Interviewer: The target is a type II toxin-antitoxin system VapC family toxin from Synechococcus elongatus: MIQLLIDTHILVWYLQADHHLDAKTAELLEDTRYDLNVSIVSIWEMAIKSGLGKLSLTIEFKDLKDLLGRLSIAVLPVEFEDIHEYLNLPFFNDHRDPFDRMLIAQSMRRSLRIVSNDSSFDLYNVDRIWI

The starting nanobody, numbered sequentially along its chain, is: QVQLVESGGGLVQAGGSLRLSCAASGFTPDILAVHWYRQAPGKEREWVAAIGFLVSLIHYADSVKGRFTISRDNAKNTVYLQMNSLKPEDTAVYYCNVKAVGENGGRVSYWGQGTQVTVSA

Predicted complex (target, then binder):
């Protein structure tokens, strides 16, 4: 089973039926050949943005865990080995988001393919899928 | 036991309309989404449209946007594909594919047997 790691904003678009999520990406996320994963740091990023008023979630945050479970989307913890990989990531352009850096680290350490429209991930040795 | 029955196919002239149905029964626990696929003779199966059950996503392939409409009737556990302005290129066997979560928590899919759509010039 191929393992996918879903980028934070792709996850938000999927959960909220946002029109920015194109049809091929939606089909990919519903393809049963893949196991879907999201990082706990993406959940944390969503909480921060929601608390700052920069993200309006259509679902109550308290219900998010149950929704992810019903969608068969696993939530990956941050492990010490993920942090070690994170520490070794090179910096490009000095404005690299720490949440994105953790997603890259987890993708590399856990051999996950990452679903993201952000081509800056291609600076790293990650297998990025964008259709 | 899970069962999928497609219906509504047939022969229609170009410019005409058909409405396909996918009736699903025996699904526990959750249906995630229902997809329509089509396959013309000698060609690979092609994705057509999808409707989400837990998240309200509706998507269409570019080739059918504006002509096809996917919908569902929760009371009957049935998904419909309304096909308008049909073209000979739409000729294919149309398959309903239900994406669900199995009892083990894993993602699974189920296919119907298909319904033939033939569009004459």

Designer: Every structure and binding effect we discuss is a computational prediction, not a measurement.

Interviewer: Does S109D, in CDR3, make the binder less effective?

Designer: No, it is predicted to be more effective. Serine rests against the target's loop residue T32. Aspartate keeps that contact and adds a hydrogen bond, which may help, while binder R107 gains contact with target E30. This design becomes the template.

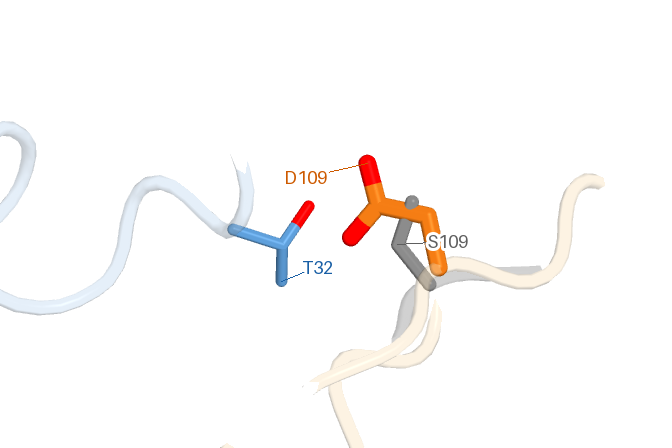
S109D beside target T32, with the old side chain gray, the new one orange and target residues blue. Only one of the repeated predictions is pictured each time, with dashes for its possible hydrogen bonds; some don't hold up in repeat predictions, and the text doesn't count them.

Interviewer: How does its neighbor V108I compare with the template?

Designer: It probably matches it. Both side chains only graze target T32, so the extra carbon seems to have little to do. We keep valine.

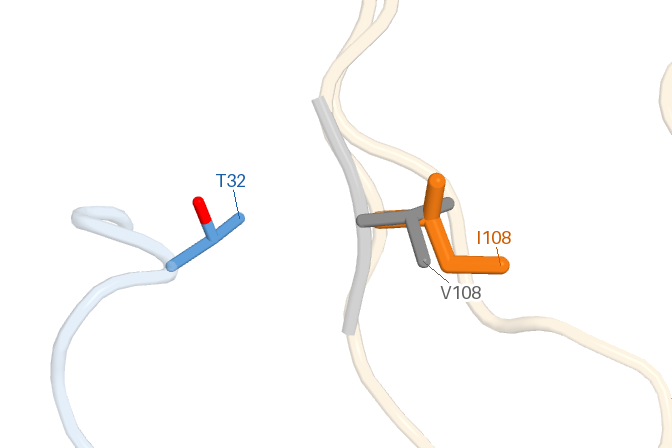
V108I beside target T32.

Interviewer: What should we expect from V101T, also in CDR3?

Designer: Predicted binding is about unchanged. Valine lies against target S72, whereas the similarly shaped but polar threonine only brushes R70 and S72. That contact appears to matter little, and the template stands.

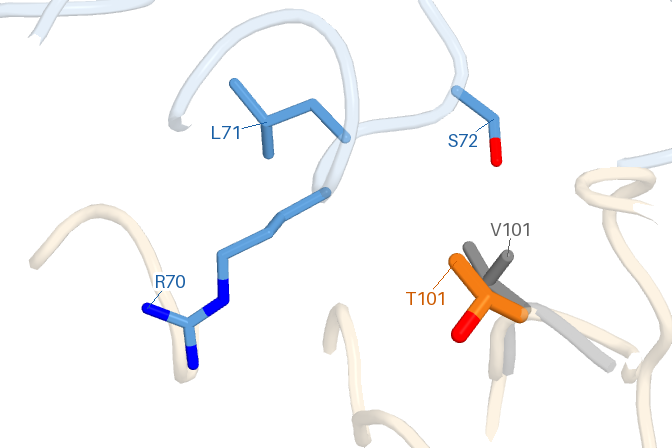
V101T with target R70, L71 and S72.

Interviewer: Does L32H+L54F strengthen predicted binding?

Designer: No, predicted binding is far weaker. In the template, L32 in CDR1 touches target L71, and L54 in CDR2 lies against R70 and L71. With two rings replacing them, no reliable pose emerges. They may fit this helical patch poorly, but neither can be blamed individually.

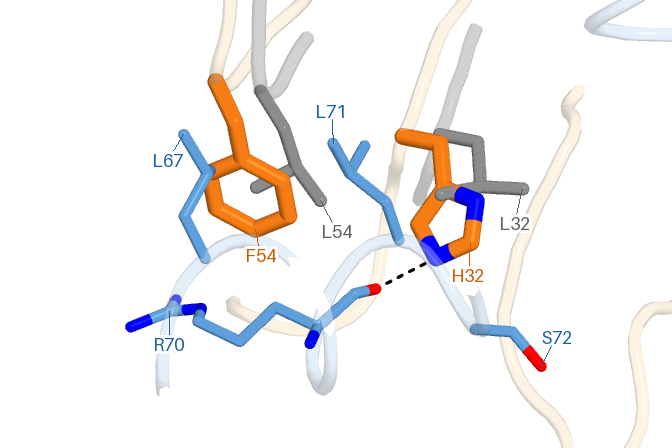
L32H+L54F with target L67, R70, L71 and S72.

Interviewer: Is the binder less effective with L57V, in CDR2?

Designer: Yes, according to the prediction. Leucine reaches target Y14 and A17, while the shorter valine merely skims Q16. The pose shifts, and binder V55, H59 and R107 each lose a contact. This position seems to need reach, so we keep leucine.

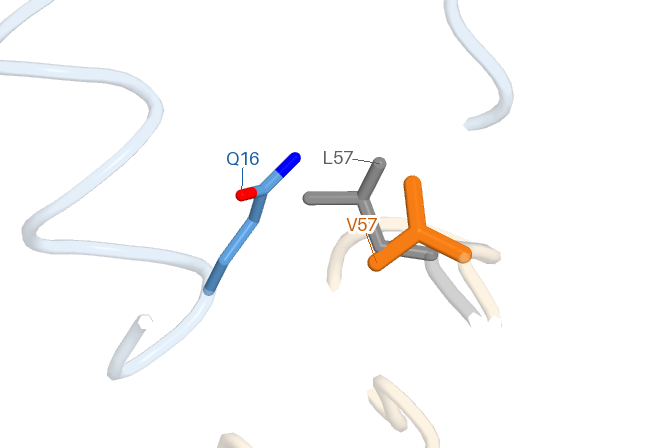
L57V near target Q16, with the old binder laid onto the new pose.

Interviewer: How does L54K+G105L measure up?

Designer: It probably falls far below the template, and its pose is uncertain. Lysine puts a positive charge where leucine meets target R70 and L71. In CDR3, G105 hydrogen-bonds through its backbone to target S72, and leucine could hinder that approach. Either edit might be responsible.

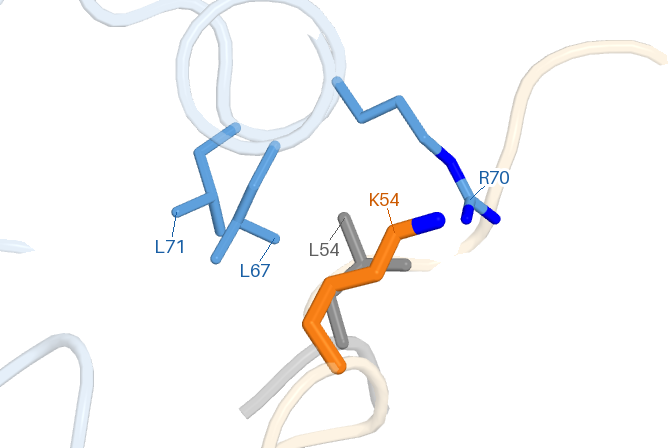
L54K with target L67, R70 and L71, the variant laid onto the template's pose.

Interviewer: What is the expected outcome of D109H?

Designer: The prediction is much poorer binding. Aspartate touches and hydrogen-bonds to target T32, but histidine yields no dependable pose. The ring may be too bulky beside that loop, though there are no contacts to confirm this. D109 stays.

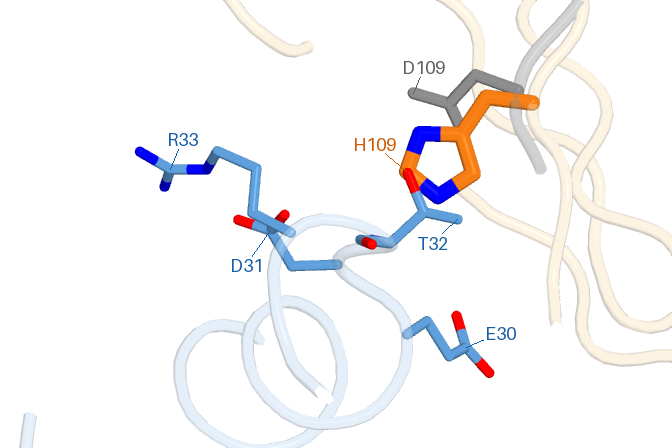
D109H with target E30, D31, T32 and R33, the variant laid onto the template's pose.

Interviewer: Is L54D+H59I, both in CDR2, expected to tighten binding?

Designer: No, binding is predicted to weaken greatly, with no trustworthy pose. Aspartate could in principle pair with target R70, but it sacrifices leucine's nonpolar surface against L71. Isoleucine replaces a histidine resting on target A23 and A26. We cannot separate their effects.

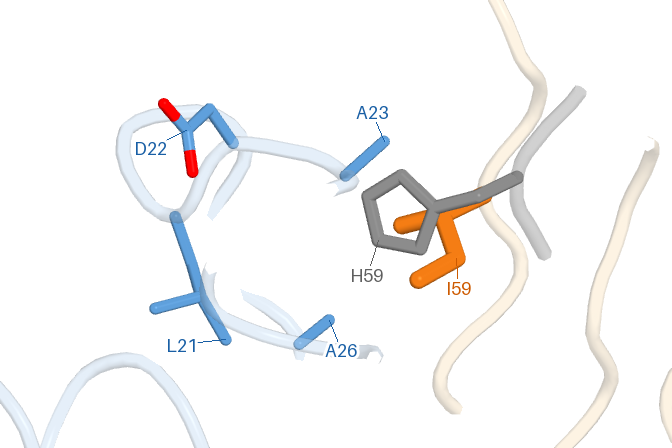
H59I with target L21, D22, A23 and A26.

Interviewer: Does L57Y make the binder less effective?

Designer: No, more effective in the prediction. Tyrosine gives up leucine's contact with target Y14, keeps A17, and extends to A26 and a hydrogen bond with E30. A long ring with a polar tip plausibly suits these small alanines and the acid beyond. Binder H59 and R107 also gain hydrogen bonds to the target backbone at L21 and L71, respectively, though a few other contacts go. This is the new template.

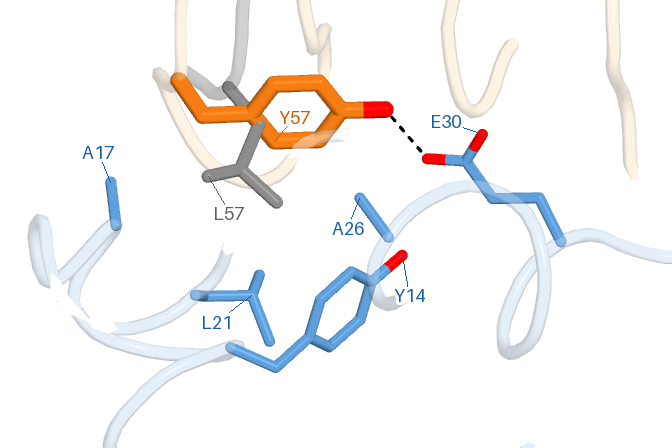
L57Y with target Y14, A17, L21, A26 and E30.

Interviewer: How does L32I fare against that template?

Designer: It probably underperforms. Leucine sits against target L71, whereas isoleucine only grazes it, along with Y14, E30 and R70. Contacts elsewhere are both gained and lost. Since both residues are hydrophobic, shape likely matters here, and we keep leucine.

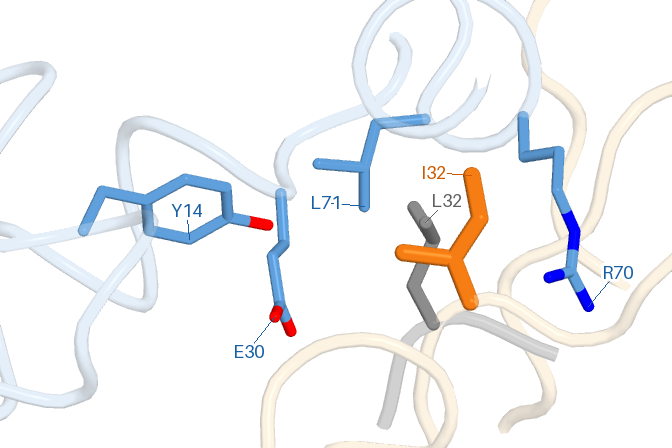
L32I with target Y14, E30, R70 and L71.

Interviewer: And what do you expect from L32K?

Designer: Predicted binding is greatly diminished. Lysine still touches target L71, hydrogen-bonds to its backbone and forms a salt bridge with target E30. However, binder H35 loses its hydrogen bond to that glutamate, and V55 loses target Y14. Those losses, and the cost of burying a charge, may outweigh the new bonds.

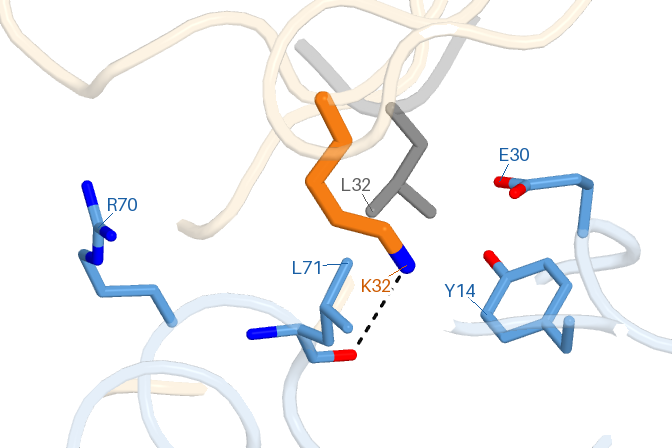
L32K with target Y14, E30, R70 and L71.

Interviewer: Does H35M, in CDR1, strengthen predicted binding?

Designer: No, computed binding gets weaker. Histidine lies against target E27 and hydrogen-bonds to E30. Methionine only touches the latter, and binder R107 rearranges to form a salt bridge with it. This acidic stretch of helix seems to prefer a hydrogen-bond donor at 35, so histidine stays.

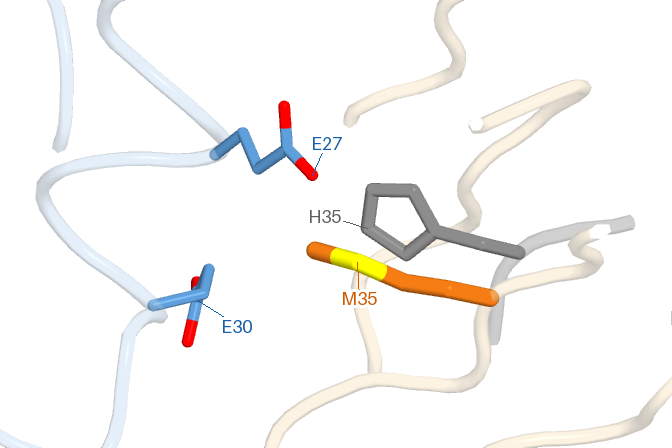
H35M with target E27 and E30.

Interviewer: Is the binder less effective with D109N?

Designer: No, it is expected to be about equally effective. In this template aspartate simply rests on target T32, and asparagine does the same. That suggests a compact polar shape matters more than the charge. We keep D109.

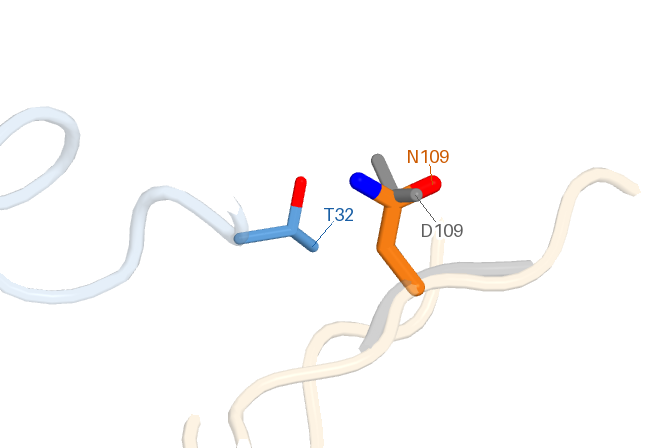
D109N beside target T32.

Interviewer: How does R107F, in CDR3, compare with the template?

Designer: It probably does far worse. Arginine hydrogen-bonds to the target backbone at L29, L71 and S72 and touches E30, D31 and L36. Phenylalanine's ring cannot make those bonds, and it lies against target Y14 and L71 in a different pose. Arginine appears to be an anchor.

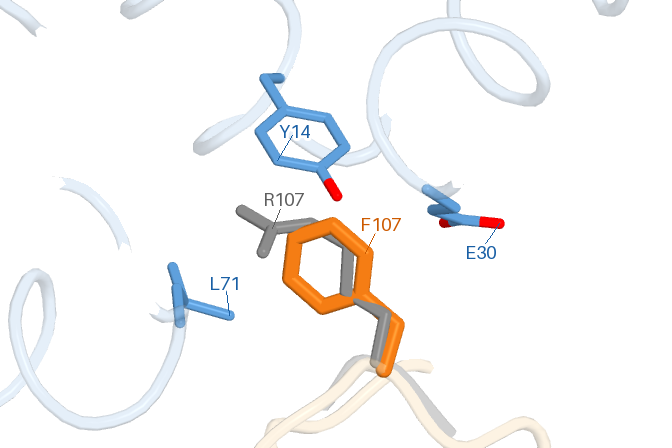
R107F with target Y14, E30 and L71, the old binder laid onto the new pose.

Interviewer: What is the likely outcome of D30E+S56G?

Designer: Binding is predicted to improve. At binder position 30, in CDR1, the longer glutamate keeps the salt bridge to target R70 and also packs against it. In CDR2, serine and glycine alike hardly touch target A17. The added packing could explain the gain, but glycine might help the loop bend, so neither gets sole credit. Both enter the template.

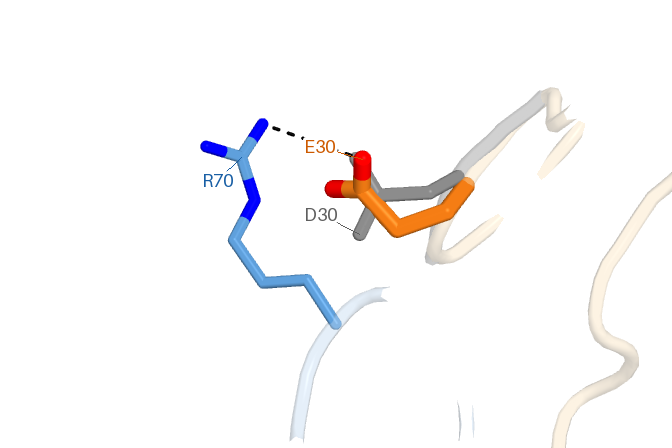
D30E beside target R70.

Interviewer: Is A33S, in CDR1, expected to strengthen binding?

Designer: No, predicted binding weakens. Alanine just brushes target E30, and serine hydrogen-bonds to it. But binder H35 loses its own bond to that glutamate and its contact with target E27. Serine may be competing with a better partner, so alanine stays.

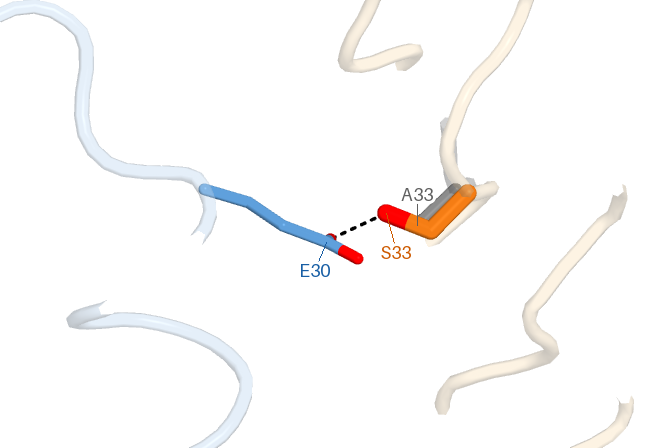
A33S beside target E30.

Interviewer: Does L54I+Y57S make the binder less effective?

Designer: Yes, that is the prediction. Isoleucine keeps leucine's contacts with target R70 and L71. Serine retains target A17 but loses A26 and E30, hydrogen bond included. That fits a need for reach at 57, although isoleucine may share the blame. The template stands.

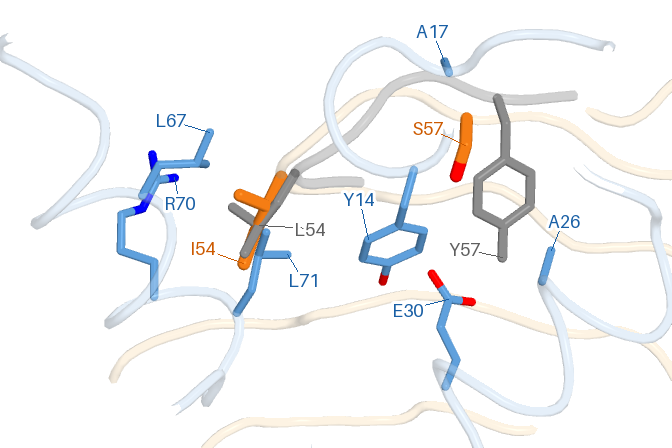
L54I+Y57S with target Y14, A17, A26, E30, L67, R70 and L71.

Interviewer: Which design is best overall?

Designer: The one carrying D30E+S56G+L57Y+S109D. It has a confidently modelled interface and is predicted to bind far better than the starting nanobody: QVQLVESGGGLVQAGGSLRLSCAASGFTPEILAVHWYRQAPGKEREWVAAIGFLVGYIHYADSVKGRFTISRDNAKNTVYLQMNSLKPEDTAVYYCNVKAVGENGGRVDYWGQGTQVTVSA

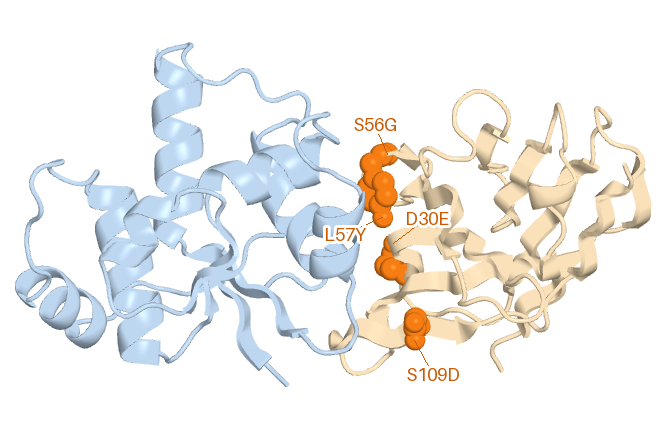
The final complex, with the target pale blue, the binder pale orange and side chains that differ from the start as orange spheres.

Interviewer: What does this target want from a binder?

Designer: The predictions favor arginine at binder position 107 to grip the target backbone, and histidine at 35 and tyrosine at 57 to hydrogen-bond to target E30. They favor leucine at 32 against target L71, and a compact aspartate or asparagine at 109 beside T32. The best design also pairs binder E30 with target R70, alongside glycine at 56, and keeps L54 against R70 and L71, though these positions never change alone. Binder positions 101 and 108 tolerate conservative edits.

The predictions disfavor short side chains at 57, isoleucine or lysine at 32, methionine at 35, phenylalanine at 107 and histidine at 109. They also caution against new polar bonds to target E30 that come at the expense of binder H35's.